Questions on a minibinder against an RNA-binding protein from Candidatus Cloacimonadota

The target is an RNA-binding protein from Candidatus Cloacimonadota, possibly one domain of it, with this sequence: MRIDLLMNKLCLTKTRSIAKNACDKGLISVNGKAAKASLIVKANDIVEMKLYGYLHQFRLNEIPTGNVAKKDAANYYEMLKREPLE
The binder is a 75-residue minibinder, and its starting sequence is: GLEEAYRAAKERYGFSDEQADLAVEAVRVLREFRRRGFARKDKAVVNNYLALVGDADNPEVRRAFYRLLAEFVNQ

Predicted starting complex, target first:
């Protein structure tokens, strides 16, 4: 699954467009490397994102295979760090 | 409040719904950071939200965003 779609499906961004803009601006990294919006992510990837005034770092537990209910979205990742941006 | 900031974004500055939502969220986060003593982080937060705003390279959009934040964050 592309990271820009994943971020929207897991309710990490309000829209997929925001996720794409974040990738284009170098605000999303996967396993320590800046991610293009088209990057295919997999289970156990470490994602770092600078969104909404915070630095988030999380590990993907599982890649969804369909639609994700908002209440279930947090089951797909483990938040490791969330800190105000510097 | 934040409803007033949203209305200003839409009516005074002509923002799209997405731009207005991001701008109002920026107001909320900047107010929170100031309450927590993180005022030195204002520039980083503003730049972060501007990176997410569509058409942010447009000088009119950037100016409007800064003016809205100055009006509603410093209250």
């Amino acid at each position: 699954m592309r990271i820009d779609l994943l971020m929207n499906k897991l309710c990490l961004t309000k829209t997929r467009s925001i996720a794409k803009n974040a990738c284009d601006k170098g605000l999303i990294s996967v396993n320590g490397k800046a991610a293009k919006a088209s990057l295919i992510v997999k289970a156990n990837d470490i994602v770092e994102m600078k969104l909404y005034g915070y630095l988030h770092q999380f590990r993907l537990n599982e890649i969804p295979t369909g639609n994700v209910a908002k209440k279930d979205a947090a089951n797909y990742y483990e938040m490791l760090k969330r800190e105000p941006l510097e | 409040g934040l409803e007033e900031a949203y209305r200003a974004a839409k009516e005074r500055y002509g923002f799209s719904d997405e731009q207005a939502d991001l701008a109002v969220e920026a107001v909320r986060v900047l107010r929170e950071f100031r309450r927590r003593g993180f005022a030195r982080k204002d520039k980083a937060v503003v730049n972060n939200y501007l990176a997410l705003v569509g058409d942010a390279d447009n000088p009119e959009v950037r100016r409007a965003f800064y003016r809205l934040l100055a009006e509603f964050v410093n209250q």
Every structure and every binding outcome discussed here is computed by a structure prediction model; none is measured.

Would E18Q plus F38K help or hurt the interaction with the target? In the starting design, our first parent sequence, the binder's E18 sits on helix 2, hydrogen-bonded to the target's T15 and resting against its I18. The binder's F38, on helix 3, lies against the target's P84.
Result: Neither, really; predicted binding is about the same, and the parent sequence stays. Q18 keeps both of E18's contacts, while K38 hardly meets P84. Glutamine is close to glutamate in size and still polar, which probably explains why the contacts at 18 survive without the charge.

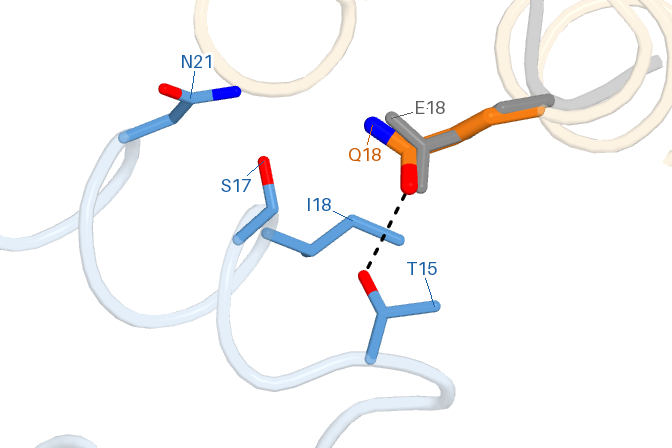
Close-up of E18Q with the target's T15, S17, I18 and N21; the old side chain is gray, the new one orange and the target's residues blue. Each close-up shows one of several predicted models, with close polar atoms joined by dashes; some don't hold up in repeat predictions, and the text doesn't count them.

How would L22I plus K41G change the binder's engagement with the target? L22, on helix 2, packs against the target's I18 and Y52. K41, on helix 3, leans on P84 and forms a salt bridge with the target's E86.
Result: It leaves predicted engagement about unchanged, so the parent sequence stays. I22 holds I18 but loses Y52, and G41 has only faint contact with L85 and E86. The binder's A44 now packs against E86, which may offset part of the loss.

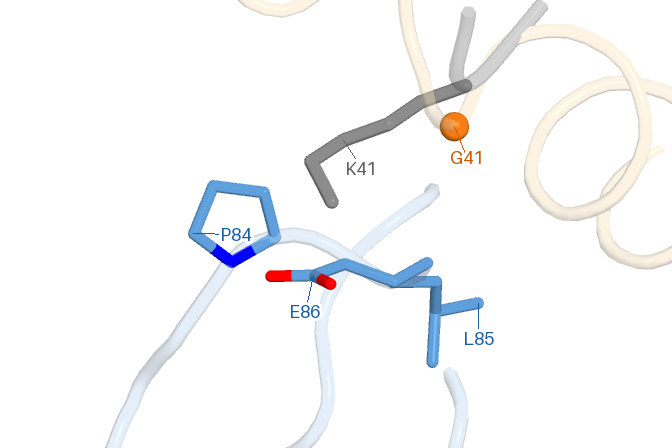
Close-up of K41G beside the target's P84, L85 and E86.

Compare the K41I plus G54S variant with the parent sequence: which binds the target more tightly? K41 has the P84 and E86 contacts just described. G54, in a loop, only grazes the target's N21.
Result: Neither; they look equivalent in the prediction, and the parent sequence stays. I41 makes slight contact with P84, L85 and E86, with no salt bridge, and S54 grazes N21 as glycine did. The salt bridge is probably not worth much in this design.

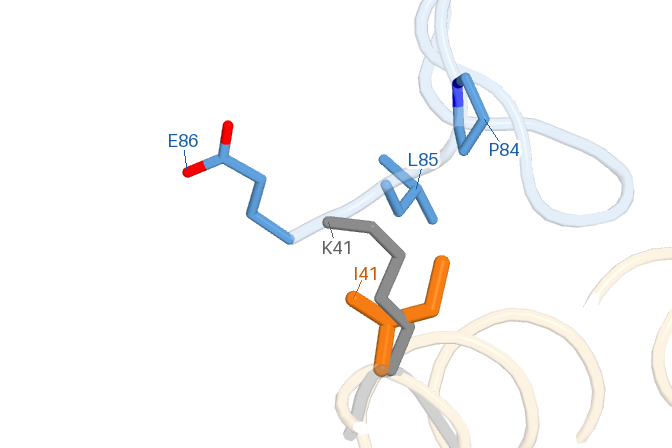
Close-up of K41I beside the target's P84, L85 and E86.

Should E18R, on its own, go into the affinity-maturation round? The edit swaps a negative side chain for a longer, positive one at the spot that meets T15 and I18.
Result: No; it seems to undermine binding, with a plainly worse prediction, and the parent sequence stays. R18 has no reliably predicted position, so its contacts can't be read. One likely reason is charge: the target's K14, also positive, is next to T15 in sequence.

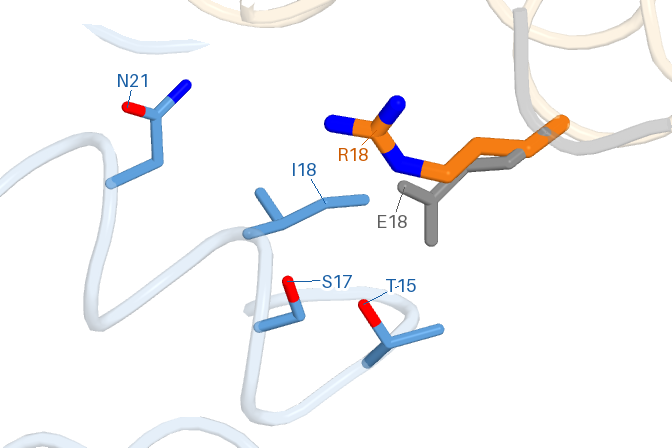
Close-up of E18R with the target's T15, S17, I18 and N21.

Say we engineered V29T plus N74S into the binder. Gain, loss, or no real change in binding? V29, on helix 2, only brushes the target's Y52. N74, in a loop near the end of the chain, has no lasting contact with the target.
Result: Gain, and a large one in the prediction; this variant becomes the parent sequence. Yet T29 still only brushes Y52, and S74 still has no lasting contact. E18 now also packs against T15, but that small change hardly explains so large a gain, and the two edits can't be separated.

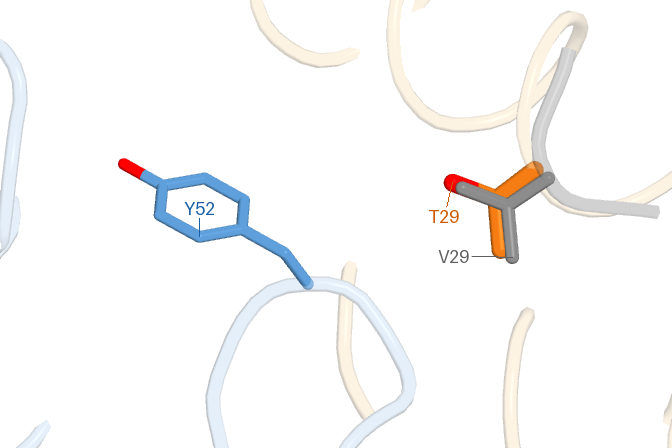
Close-up of V29T beside the target's Y52.

Is the E18P plus E32W variant predicted to bind the target more strongly? In the new parent, E18 hydrogen-bonds to T15 and packs on T15 and I18. E32, farther along helix 2, has slight contact with the target's Y54.
Result: No, it appears to bind far more weakly, and the parent sequence stays. Neither new residue is placed with confidence. Proline tends to disrupt a helix, and position 18 lies within one, so that is a plausible cause, though the bulky tryptophan may share the blame.

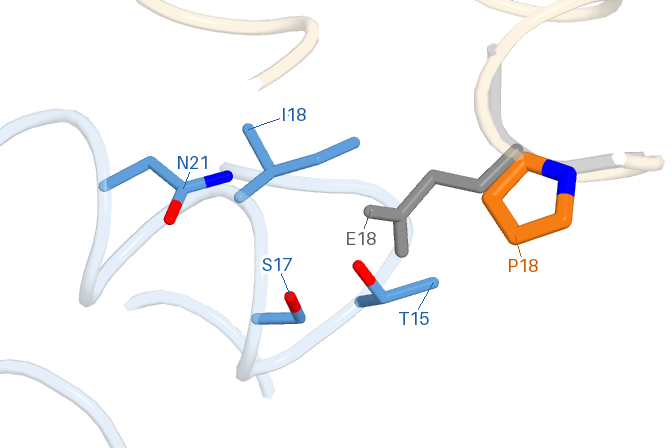
Close-up of E18P, the variant laid onto the earlier design's pose, with the target's T15, S17, I18 and N21.

Would E18R plus D21A help or hurt the interaction with the target? D21, also on helix 2, forms a salt bridge with the target's K14. Here both acidic residues go at once, one of them replaced by a positive charge.
Result: Hurt, and badly, in the prediction; the parent sequence stays. Neither R18 nor A21 has a dependable position. Losing negative charge near a lysine probably matters, but the pair doesn't show how much each edit contributes.

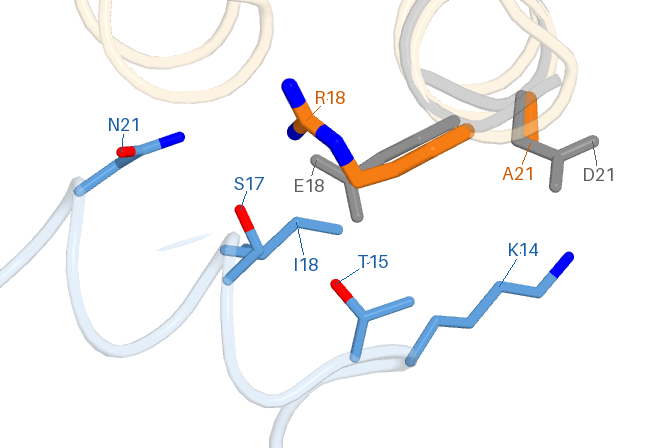
Close-up of E18R and D21A, the variant laid onto the earlier design's pose, with the target's K14, T15, S17, I18 and N21.

How would E18A plus Y49F change the binder's engagement with the target? E18 has its T15 and I18 contacts. Y49, on helix 3, packs on Y52 and hydrogen-bonds to that residue's backbone.
Result: It weakens predicted engagement, and the parent sequence stays. A18 has no steady contact with the target. F49 still packs on Y52 but has no hydroxyl, so its hydrogen bond is gone. Contacts from the binder's L22, K41 and D57 drop out too, and the two edits share the result.

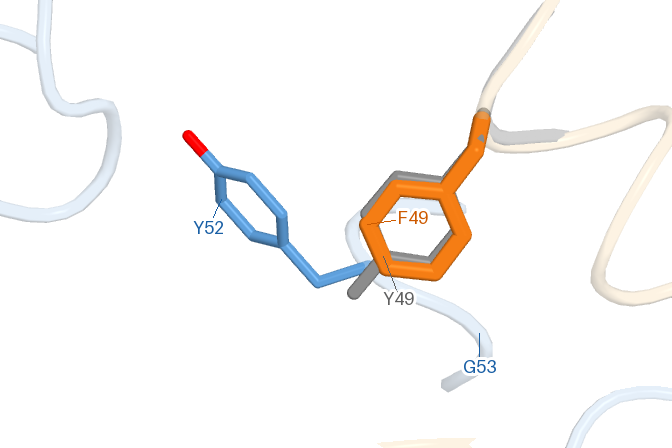
Close-up of Y49F beside the target's Y52 and G53.

Compare the K41I plus N48I variant with the parent sequence: which binds the target more tightly? K41 now packs on P84 and hydrogen-bonds to the backbone of L85. N48, on helix 3, hydrogen-bonds to the backbone of the target's K50, Y52 and G53 and packs on L51 and L85.
Result: The parent sequence does, by a wide margin in the prediction, and it stays. I48 packs on L27 and L85 but makes none of those hydrogen bonds, since its side chain is purely hydrocarbon. That is the likeliest cause, as K41I made little difference alongside G54S in the starting design.

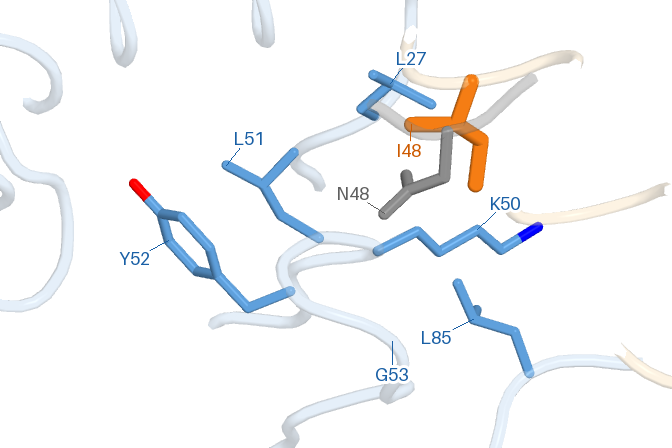
Close-up of N48I with the target's L27, K50, L51, Y52, G53 and L85.

Should D21I plus G54H go into the affinity-maturation round? D21 pairs with K14 through its charge, while G54 only grazes N21.
Result: No; it seems to undermine binding, with a worse prediction, and the parent sequence stays. I21 still lies against K14 but can't form a salt bridge, and H54 finds no steady contact. The lost charge pairing is a reasonable suspect, though G54H came along with it.

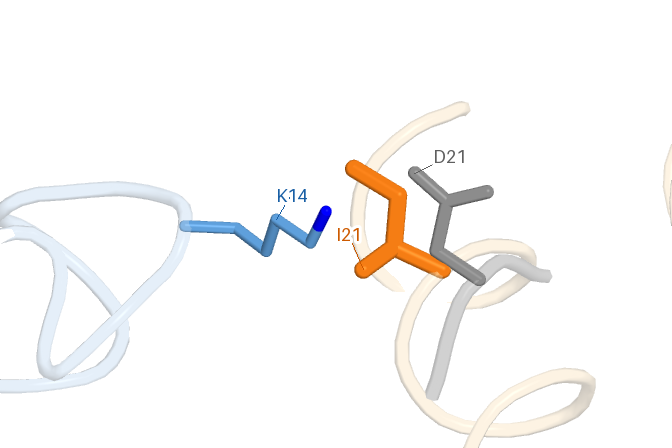
Close-up of D21I beside the target's K14.

Say we engineered F33H, alone, into the binder. Gain, loss, or no real change in binding? F33, on helix 2, packs on the target's Y54 and P84.
Result: Loss, in the prediction, so the parent sequence stays. H33 keeps Y54 and adds a hydrogen bond to it, but gives up P84. Histidine is smaller and more polar than phenylalanine, which probably suits this greasy patch less well, and the new hydrogen bond doesn't make up for it.

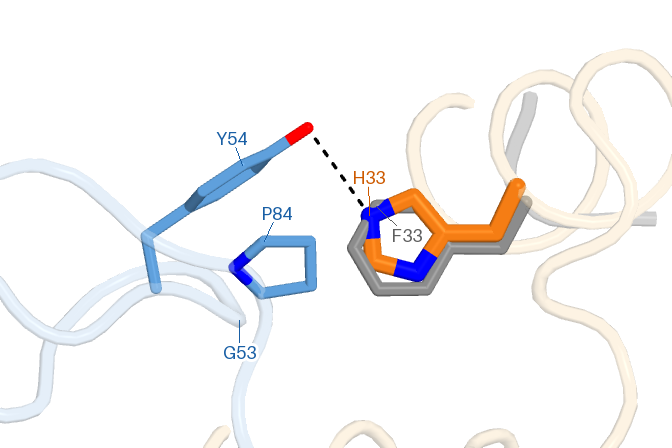
Close-up of F33H beside the target's G53, Y54 and P84.

Is the V53M variant predicted to bind the target more strongly? V53, in the loop after helix 3, barely reaches N21.
Result: Yes, it appears to bind more strongly, and it becomes the parent sequence. M53 barely reaches N21 either. The binder's A44 gains packing on L85 while E18 loses its packing on T15, so the contacts don't clearly explain the gain.

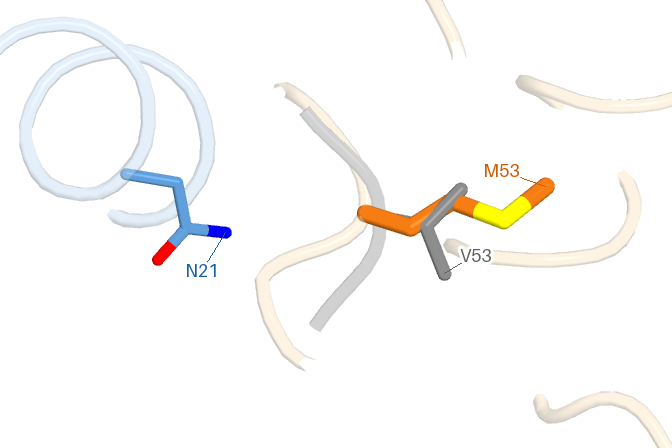
Close-up of V53M beside the target's N21.

Would L22Q plus K41R help or hurt the interaction with the target? L22 packs on I18 and Y52. K41 packs on P84, hydrogen-bonds to the backbone of L85 and has a salt bridge with E86.
Result: Hurt, severely, in the prediction; the parent sequence stays. Q22 hardly touches I18 or Y52, whereas R41 keeps the packing and the backbone hydrogen bonding but loses the salt bridge. A polar side chain where a greasy one sat is the likelier problem, though the edits weren't tested apart.

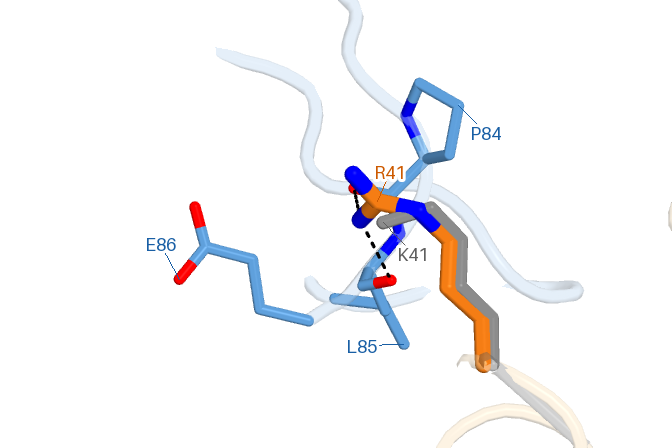
Close-up of K41R beside the target's P84, L85 and E86.

How would D21V plus E32K change the binder's engagement with the target? D21 has its salt bridge with K14, and E32 slight contact with Y54.
Result: It weakens predicted engagement greatly, and the parent sequence stays. V21 hardly touches K14, and K32 does no more at Y54 than E32 did. The binder's R36 also loses a hydrogen bond to Y54. Removing the negative partner of K14 probably contributes, but E32K can't be cleared.

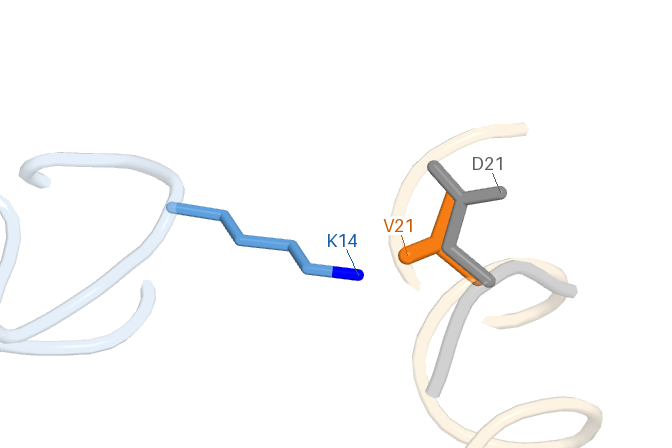
Close-up of D21V beside the target's K14.

Compare the E18T variant with the parent sequence: which binds the target more tightly? E18 hydrogen-bonds to T15 and packs on I18.
Result: Neither; they look equivalent in the prediction, and the parent sequence stays. T18 still packs on I18 but loses the hydrogen bond, so that bond is probably not essential.

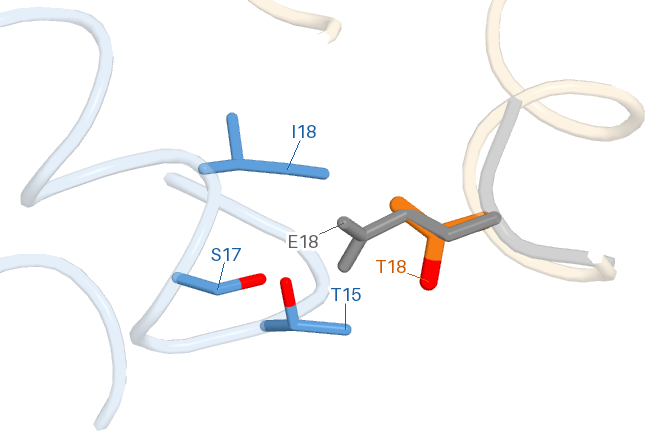
Close-up of E18T with the target's T15, S17 and I18.

Should L22Q plus L52F go into the affinity-maturation round? L22 packs on I18 and Y52. L52, on helix 3, packs on I18, A22 and Y52, and its backbone hydrogen-bonds to N21.
Result: No; it seems to undermine binding drastically, and the parent sequence stays. Neither Q22 nor F52 is placed with confidence. Polarity at 22 and extra bulk at 52 may both disturb the packing, and their shares are unknown.

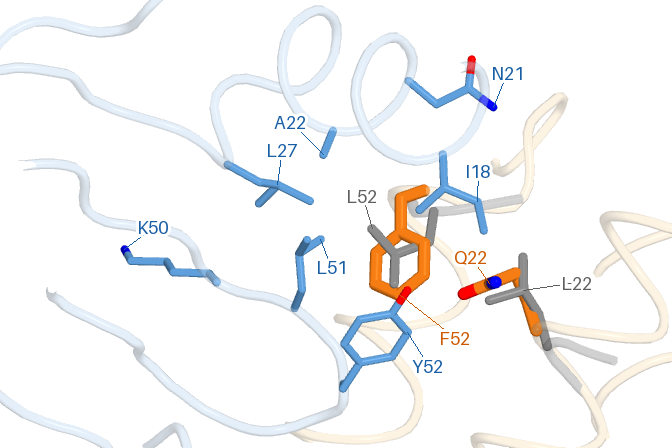
Close-up of L52F and L22Q with the target's I18, N21, A22, L27, K50, L51 and Y52.

Say we engineered F38L plus L68I into the binder. Gain, loss, or no real change in binding? F38 packs on P84, and L68, on helix 4, has no steady contact with the target.
Result: Gain, in the prediction, and the variant becomes the parent sequence. L38 now only grazes P84, I68 still has no steady contact, and A44 loses its packing on L85. The contacts don't explain the improvement, and neither edit can be credited alone.

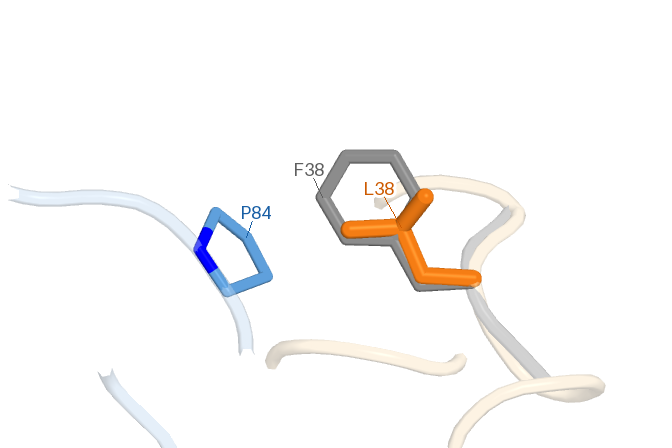
Close-up of F38L beside the target's P84.

That last variant is the overall best, predicted to bind far better than the starting design. It carries V29T, N74S, V53M, F38L and L68I: GLEEAYRAAKERYGFSDEQADLAVEAVRTLREFRRRGLARKDKAVVNNYLALMGDADNPEVRRAFYRILAEFVSQ

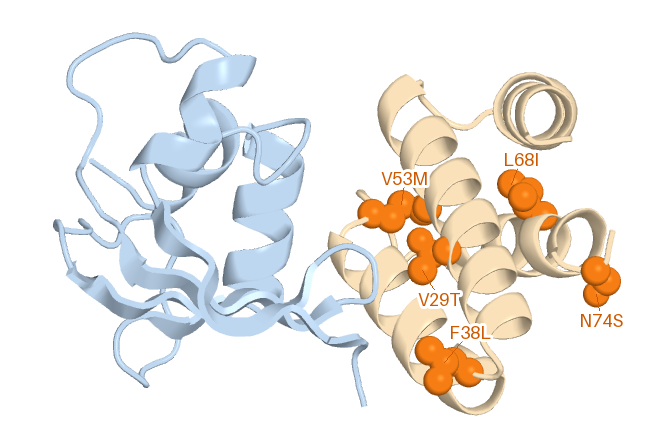
The whole final complex, with the target pale blue, the binder pale orange and the side chains that differ from the start shown as orange spheres.

What does this target want from a binder? The predictions favor an asparagine at 48, whose side chain bonds to the backbone of K50, Y52 and G53; a greasy isoleucine there came with a steep loss. They favor an aromatic at 33 against Y54 and P84, since histidine alone did worse. They favor greasy side chains at 22 and 52, around I18, A22 and Y52: isoleucine at 22 was tolerated, while both variants with glutamine there fared far worse, always with a second edit. At 21 they favor an acid facing K14, as every variant without it lost ground, though never as a single edit. Position 18 accepts glutamate, glutamine or threonine; arginine is best avoided, and proline probably so. Position 41 looks forgiving, and 38 needs no aromatic. Finally, the predicted gains came from edits at positions with little or no direct contact, or, at 38, from one that gave up contact, so it is worth testing such sites while leaving the core contacts alone.